User: The target is an archaeal carrier domain-containing protein: MTDFEDKLLEILSKVLLLEKNAISDDLRRKDFEAWDSMAHLIIVSEIENEFEIFFEDEEVIDLWTVGDIKKVLSTKLSP
The starting nanobody, numbered sequentially, is: QVQLVESGGGLVQPGGSLRLSCAASGFIFSIQDVGWYRQAPGKQRELVARFAIGARTIYADSVKGRFTISGDNAKNTVYLQMNSLKPEDTAVYYCNARGVGYDSDSEITTYWGQGTQVTVSS

Folding the sequences together gives this model.
């Protein structure tokens, strides 16, 4: 597990009230009831704060799964 | 329609100060965060400062200690106080807000202002 993935799981665990080991890449916004639109914005804000990055409008809207978040976050941390 | 309007930009000498304002008007959904971004010619837009409900206020490293974001809920206005300005702070400054509508399938909505020019030059 990469350092950024561990920090991401901490954020998701806190906001969604799940143990880290229950959070899979397939966990999906709006399918998991606690991950509603407000929770999503909180998650996005926490990620932006933790990693000092900015998500584009389209990215915020198009992030649906934990896997999606890992992919986009990985790209922003690599350049 | 929600509109964000920036003001307070201008020309200022190095070491000077400006206060930017971002006024919101129109029908308001539940706003989660507001922030200031900037873009210099030929560069990517970058975060300057952001406030989010339930999260800490964040500042870009290049402005920490010099810039302060604040708000006035009675006026639906967010401010960026910019002190000790440097030529490197020259950019168009944009206000941004994110929110969610009231219905059960509400989409996440983002809002941007038109921008206000800040120029720091001797």
């Amino acid at each position: 597990m990469t350092d950024f993935e561990d920090k991401l799981l901490e954020i998701l665990s806190k906001v969604l009230l799940l143990e880290k080991n229950a959070i899979s890449d397939d966990l999906r916004r709006k399918d998991f009831e606690a991950w509603d639109s407000m929770a999503h914005l909180i998650i996005v804000s926490e990620i932006e704060n933790e990693f000092e990055i900015f998500f584009e409008d389209e990215e915020v809207i198009d992030l649906w799964t934990v896997g999606d978040i890992k992919k986009v976050l990985s790209t922003k941390l690599s350049p | 329609q929600v509109q964000l309007v920036e003001s307070g930009g201008g020309l200022v000498q190095p070491g000077g100060s400006l206060r930017l304002s971002c006024a919101a008007s129109g029908f308001i959904f539940s706003i989660q965060d507001v922030g200031w971004y900037r873009q210099a010619p030929g560069k990517q837009r970058e975060l300057v400062a952001r406030f989010a409900i339930g999260a800490r206020t964040i500042y870009a490293d290049s402005v920490k200690g010099r810039f302060t974001i604040s708000g006035d809920n009675a006026k639906n206005t967010v401010y960026l106080q910019m002190n000790s300005l440097k030529p490197e702070d020259t950019a168009v400054y944009y206000c941004n807000a994110r929110g969610v509508g009231y219905d059960s399938d509400s989409e996440i909505t983002t809002y941007w202002g038109q921008g206000t020019q800040v120029t720091v030059s001797s």

Reply: Every structure, gain, loss and tie here is a computed estimate, not a measurement.

User: What is the predicted verdict on R50E+V100I+S106V: a help, a hindrance, or neither?

Reply: A hindrance. No reliable pose emerges. Originally, CDR2's Arg50 lies near target Glu48, while in CDR3 Val100 rests on target Ser37, Met38 and Leu41, and Ser106's backbone hydrogen-bonds to Ser37. Glu50 might repel Glu48, but no substitution is tested alone.

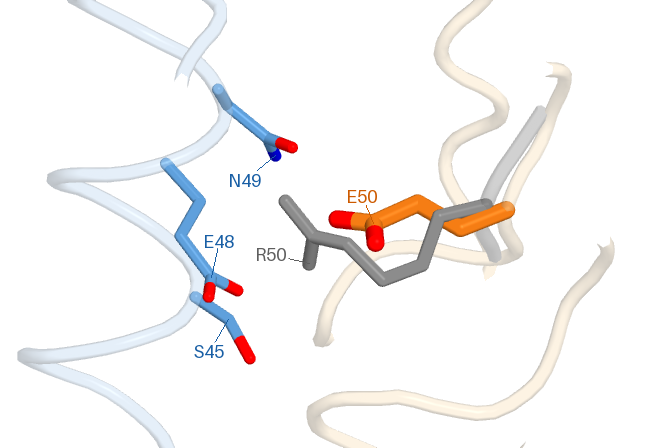
R50E overlaid on the earlier pose, old side chain gray and new orange, with target Ser45, Glu48 and Asn49 blue. These views use one predicted model apiece and draw its polar contacts as dashes; the discussion ignores those that don't recur across predictions.

User: If the binder carries N96D+T110Y, does predicted binding get stronger?

Reply: No, it stays about the same. In CDR3, Tyr110 loses threonine's hydrogen bond to target Asp57 but packs against it and Ile61. Asp96 brings a like charge near Asp57, perhaps offsetting the added packing.

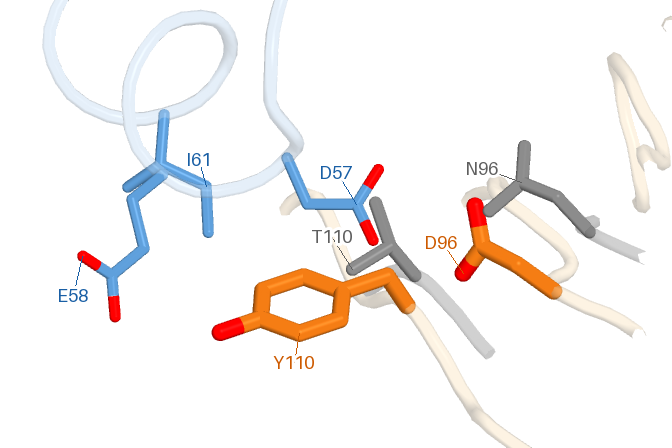
N96D+T110Y beside target Asp57, Glu58 and Ile61.

User: Does the T110S variant hold the target more tightly?

Reply: Seemingly not; its modelled grip stays similar. Serine keeps the hydrogen bond and packing with target Asp57, suggesting threonine's methyl group is dispensable.

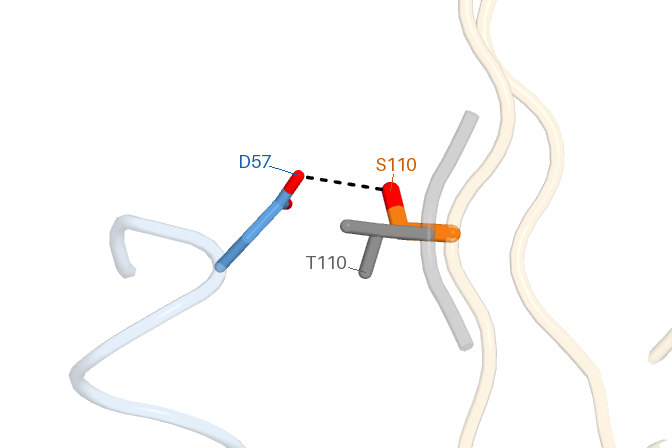
T110S beside target Asp57.

User: What is the verdict on S30M+R50S+T110Y?

Reply: A predicted hindrance, with no dependable pose. CDR1's Ser30 only grazes target Met38 in the starting design. Tyr110 is tolerated in an earlier candidate, so suspicion falls on Met30 or on losing Arg50.

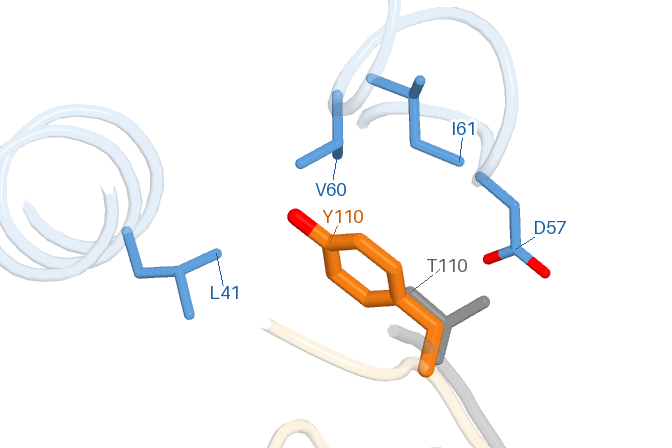
T110Y overlaid on the earlier pose, near target Leu41, Asp57, Val60 and Ile61.

User: Does binding strengthen with I58N+D105P+S106Y?

Reply: Yes, in the prediction, making this the best design so far. CDR2's Asn58 adds a hydrogen bond to target Asn49, where isoleucine only packs. In CDR3, Pro105 gains backbone hydrogen bonds to target Ser37, and Tyr106 spreads over target Lys30, Trp35 and Asp36. Proline may steady the loop, though the credit is shared.

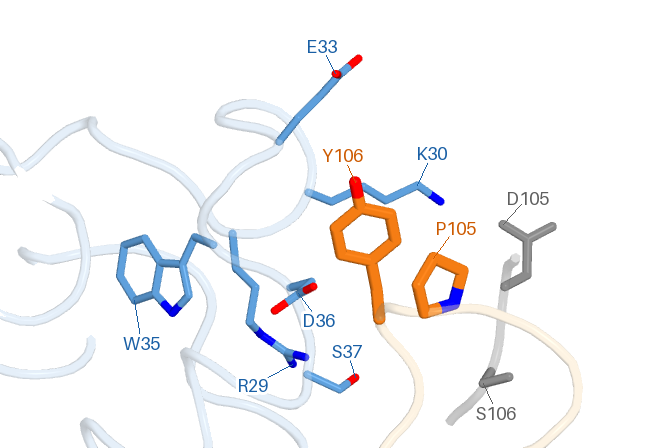
D105P+S106Y, with the old binder overlaid on the new pose, near target Lys30, Trp35, Asp36 and Ser37.

User: Does Q32M+Y106T give a tighter hold?

Reply: Seemingly not; the modelled grip loosens. CDR1's Met32 loses glutamine's packing on target Met38 and Leu41. Thr106 still makes backbone hydrogen bonds but lacks the ring's packing. Either loss could matter.

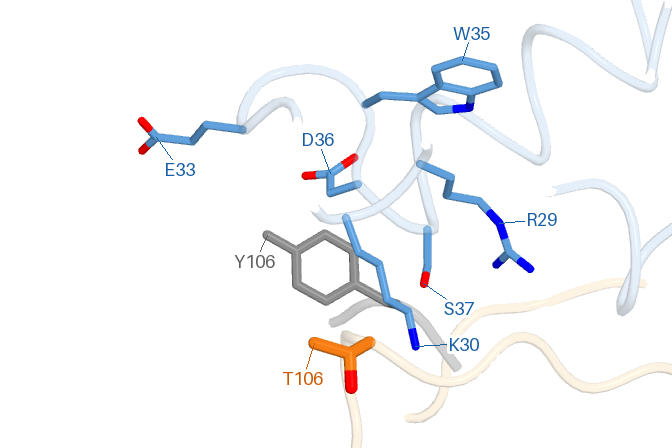
Y106T near target Lys30, Trp35, Asp36 and Ser37.

User: Is A55K+N58H+T110K a help, a hindrance, or neither?

Reply: A large predicted hindrance, leaving no trustworthy pose. It replaces CDR2's Ala55, which touches target Glu46, and the side chains hydrogen-bonding to target Asn49 and Asp57. Lysines evidently do not guarantee a fit to an acidic surface.

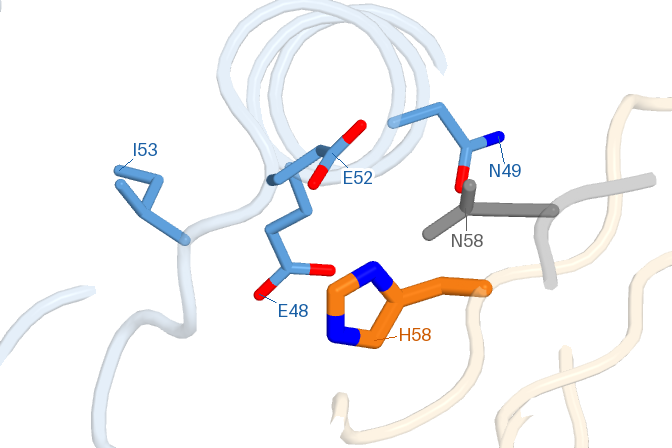
N58H near target Glu48, Asn49 and Glu52.

User: If the binder carries Y106N, does binding get stronger?

Reply: No, it is predicted to weaken. Asparagine still touches target Lys30 but leaves Trp35 and Asp36, and the binder's neighboring Pro105 and Glu107 lose backbone bonds to target Ser37. The ring probably helps seat this loop.

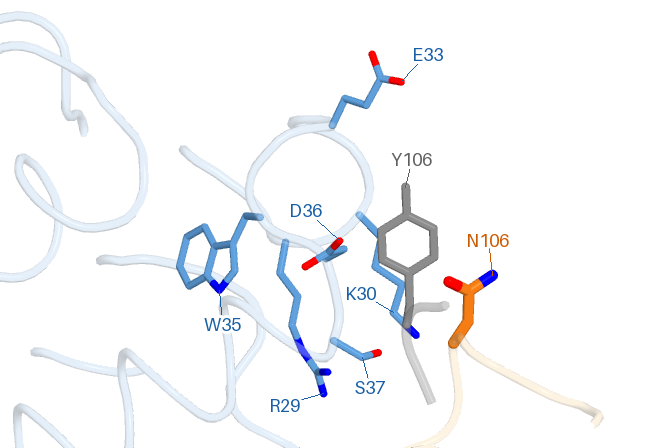
Y106N near target Lys30, Trp35, Asp36 and Ser37.

User: Does the Q32R+A52L+R56W variant hold on more tightly?

Reply: Seemingly not; its computed grip loosens. Arg32 preserves glutamine's packing, while CDR2's Leu52 finds no lasting contact. Nearby, Trp56 trades arginine's salt bridges to target Glu46 and Glu50 for packing on Ser45 and Asn49. The cause remains unresolved.

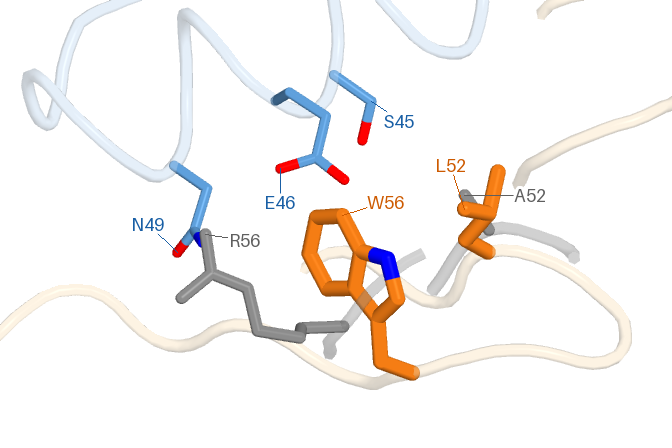
A52L+R56W, with the old binder overlaid on the new pose, near target Ser45, Glu46 and Asn49.

User: What is the verdict on R50K+N58D?

Reply: A large predicted hindrance, with no credible pose. Asp58 replaces the amide bonding to target Asn49 with a negative charge near an acidic helix. Lys50 keeps its charge but may lack arginine's reach. Either could be responsible.

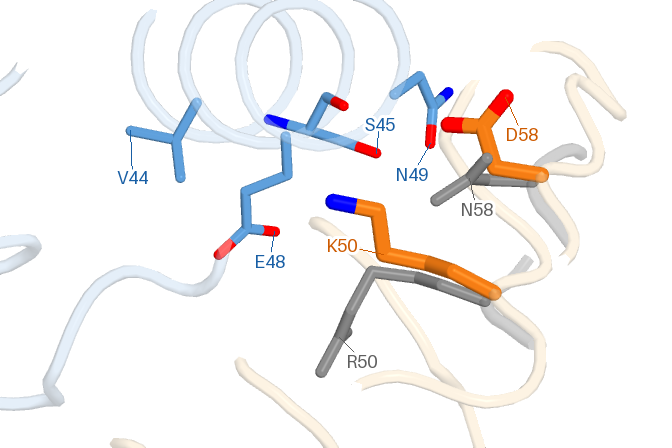
R50K+N58D overlaid on the earlier pose, near target Ser45, Glu48 and Asn49.

User: Does binding strengthen with N96H?

Reply: Yes, as modelled, and it becomes the best design so far. Asparagine hardly reaches target Asp57, whereas histidine packs against it and forms a hydrogen bond. The larger side chain plausibly bridges the gap to the carboxylate.

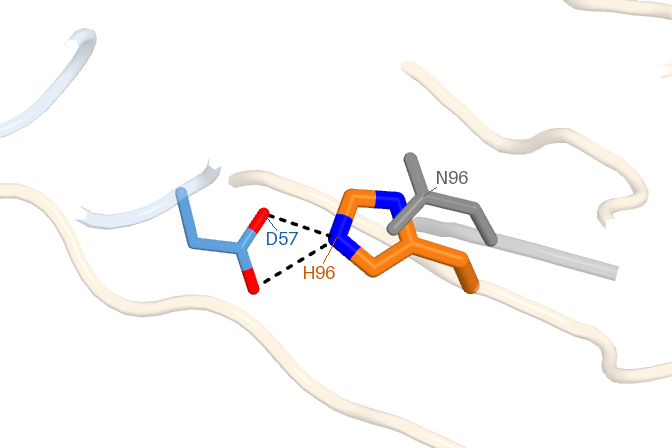
N96H beside target Asp57.

User: Does A55I+R56G give a tighter hold?

Reply: Seemingly yes; the predicted gain makes it the best design so far. Ile55 packs on target Ser45, Glu46 and Asn49, which alanine only skims. Gly56 gives up arginine's salt bridge to Glu46, so close packing may matter more here than charge pairing.

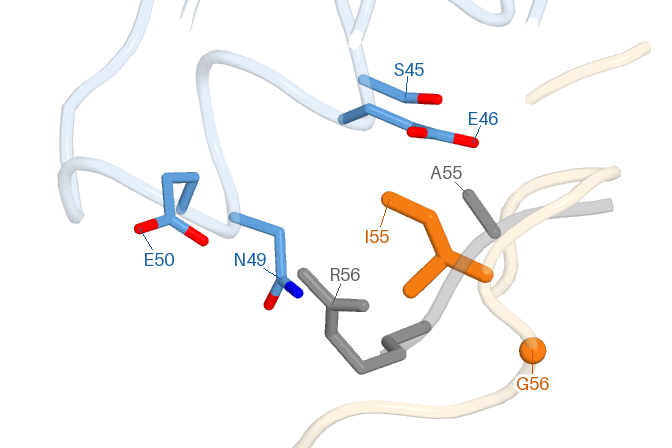
A55I+R56G near target Ser45, Glu46, Asn49 and Glu50.

User: Is I55Y+I108N a help, a hindrance, or neither?

Reply: A predicted hindrance. Tyr55 loses contact with target Glu46. CDR3's Asn108 gains hydrogen bonds to target Arg29 and Ser37 but abandons isoleucine's packing on His40, Val60 and Ile61. That largely hydrophobic patch may suit an amide poorly.

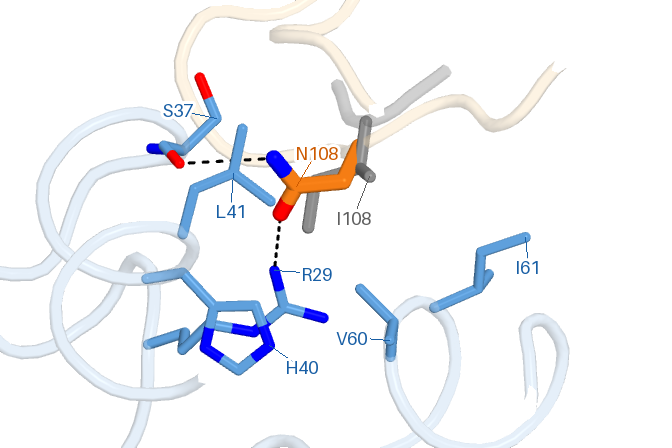
I108N among target Arg29, Ser37, His40, Val60 and Ile61.

User: If the binder carries D33S+T109Y, does binding get stronger?

Reply: Yes, in the prediction, and this is now the best design so far. CDR1's Ser33 removes a negative charge near target Glu48, and the binder's Gln32 gains a hydrogen bond to target Ser45. CDR3 position 109 makes no lasting contact before or after, so reduced repulsion is the likelier explanation.

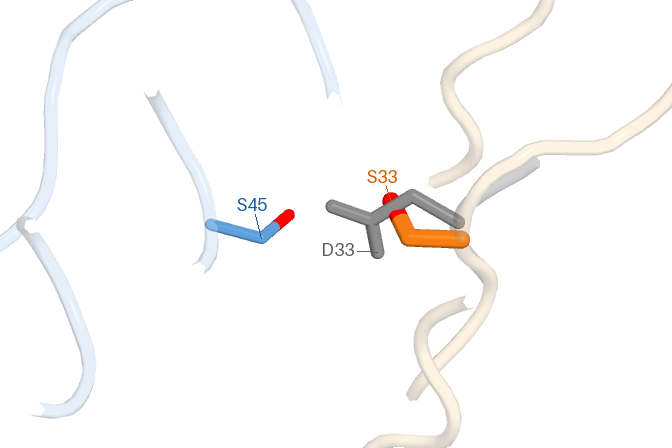
D33S beside target Ser45.

User: Does the R98I+Y111V variant hold on more tightly?

Reply: Seemingly not; its modelled grip loosens greatly. In CDR3, Ile98 packs on target Leu41 and Val60 but cannot make arginine's salt bridge to Glu48 or hydrogen bond to the Phe55 backbone. Tyr111 only brushes target Asp57 and valine loses even that, so Arg98 is probably the bigger loss.

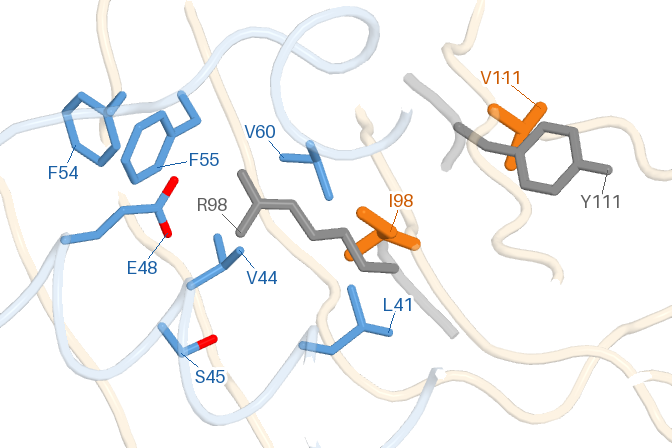
R98I+Y111V near target Leu41, Glu48, Phe55 and Val60.

User: What is the verdict on E107R+T110S?

Reply: A predicted hindrance. Ser110 again keeps its bond to target Asp57, but CDR3 positions 107 and 105 each lose a backbone bond to target Ser37. Since T110S alone is neutral earlier, Arg107 is the likelier cause.

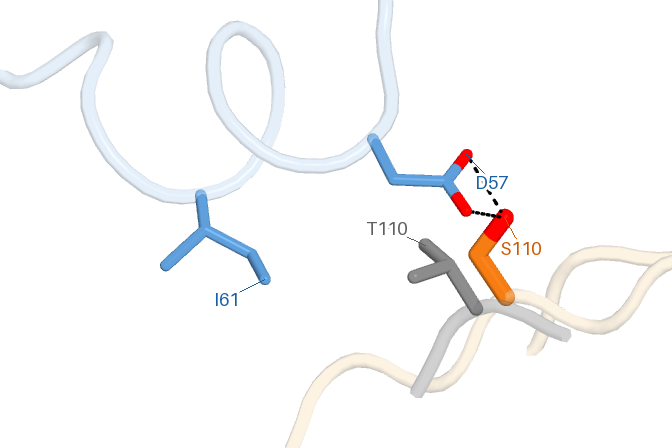
T110S near target Asp57 and Ile61.

User: Does binding strengthen with N58T+Y106T?

Reply: No, predicted binding stays about the same. Thr58 loses the hydrogen bond to target Asn49, and Thr106 loses packing on target Lys30, while its neighbors' backbone bonds to target Ser37 vanish. The contacts do not explain this tolerance.

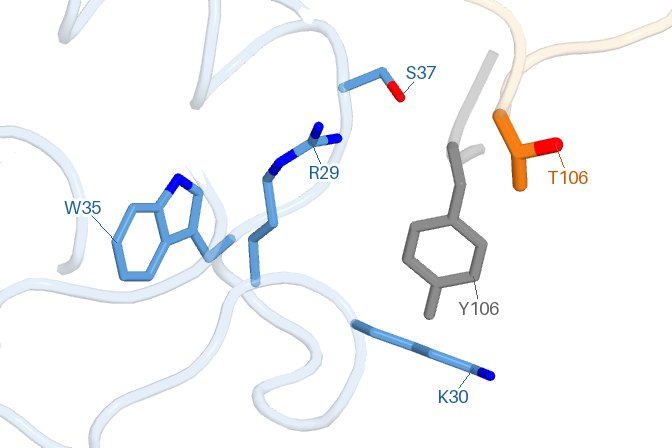
Y106T near target Arg29, Lys30, Trp35 and Ser37.

User: Does H96N+V100P give a tighter hold?

Reply: Seemingly not; the computed grip stays similar. Asn96 loses histidine's contacts with target Phe54 and Asp57, while Pro100 packs on target Ser37 and Met38 as valine does. The binder's Tyr106 gains contacts with target Arg29 and Trp64, possibly compensating.

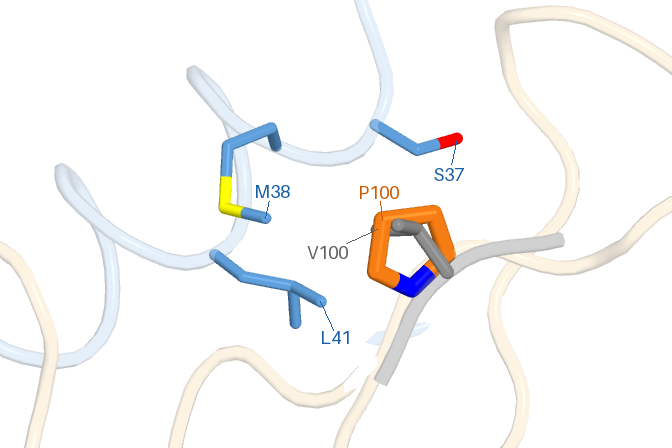
V100P beside target Ser37, Met38 and Leu41.

User: Is G99V+S104D a help, a hindrance, or neither?

Reply: A predicted help, and it is kept. In CDR3, Val99 only grazes target Leu41, as glycine does, and position 104 still makes no lasting contact. The binder's Tyr106 gains a hydrogen bond to target Glu33's backbone, so the benefit may come indirectly through loop shape.

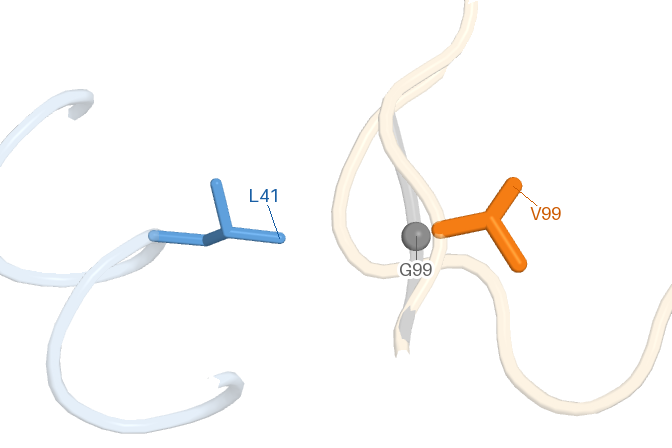
G99V beside target Leu41.

User: Which design is best overall, and what does this target want?

Reply: That last candidate, predicted to bind far better than the start, with a confidently modelled interface: QVQLVESGGGLVQPGGSLRLSCAASGFIFSIQSVGWYRQAPGKQRELVARFAIGIGTNYADSVKGRFTISGDNAKNTVYLQMNSLKPEDTAVYYCHARVVGYDDPYEIYTYWGQGTQVTVSS

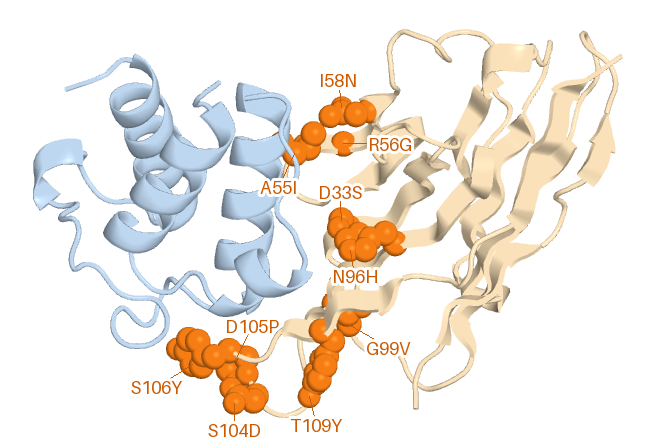
The final complex, target pale blue and binder pale orange, with changed side chains as orange spheres.

The predictions favor arginines at binder positions 98 and 50, both pairing with target Glu48, and hydrogen-bonding side chains at 96, 110 and 112 around target Asp57. Histidine suits 96, and threonine or serine suits 110. The framework's Tyr37 and Trp112 cover target Phe54.

Along the target helix from Ser37 to Asn49, they favor packing by Gln32, Ile53, Ile55, Ile108 and a compact valine or proline at 100. Binder residues 105 to 107 hold target Ser37 through their backbone. Tyrosine is the best-supported choice at 106, although its advantage, like that of His96, depends on the surrounding design.

The predictions argue against replacing Arg50 or Arg98, placing acidic side chains near target Glu48, making position 108 polar, or putting arginine at 107. These cautions are inferences, since each comes from candidates with several substitutions.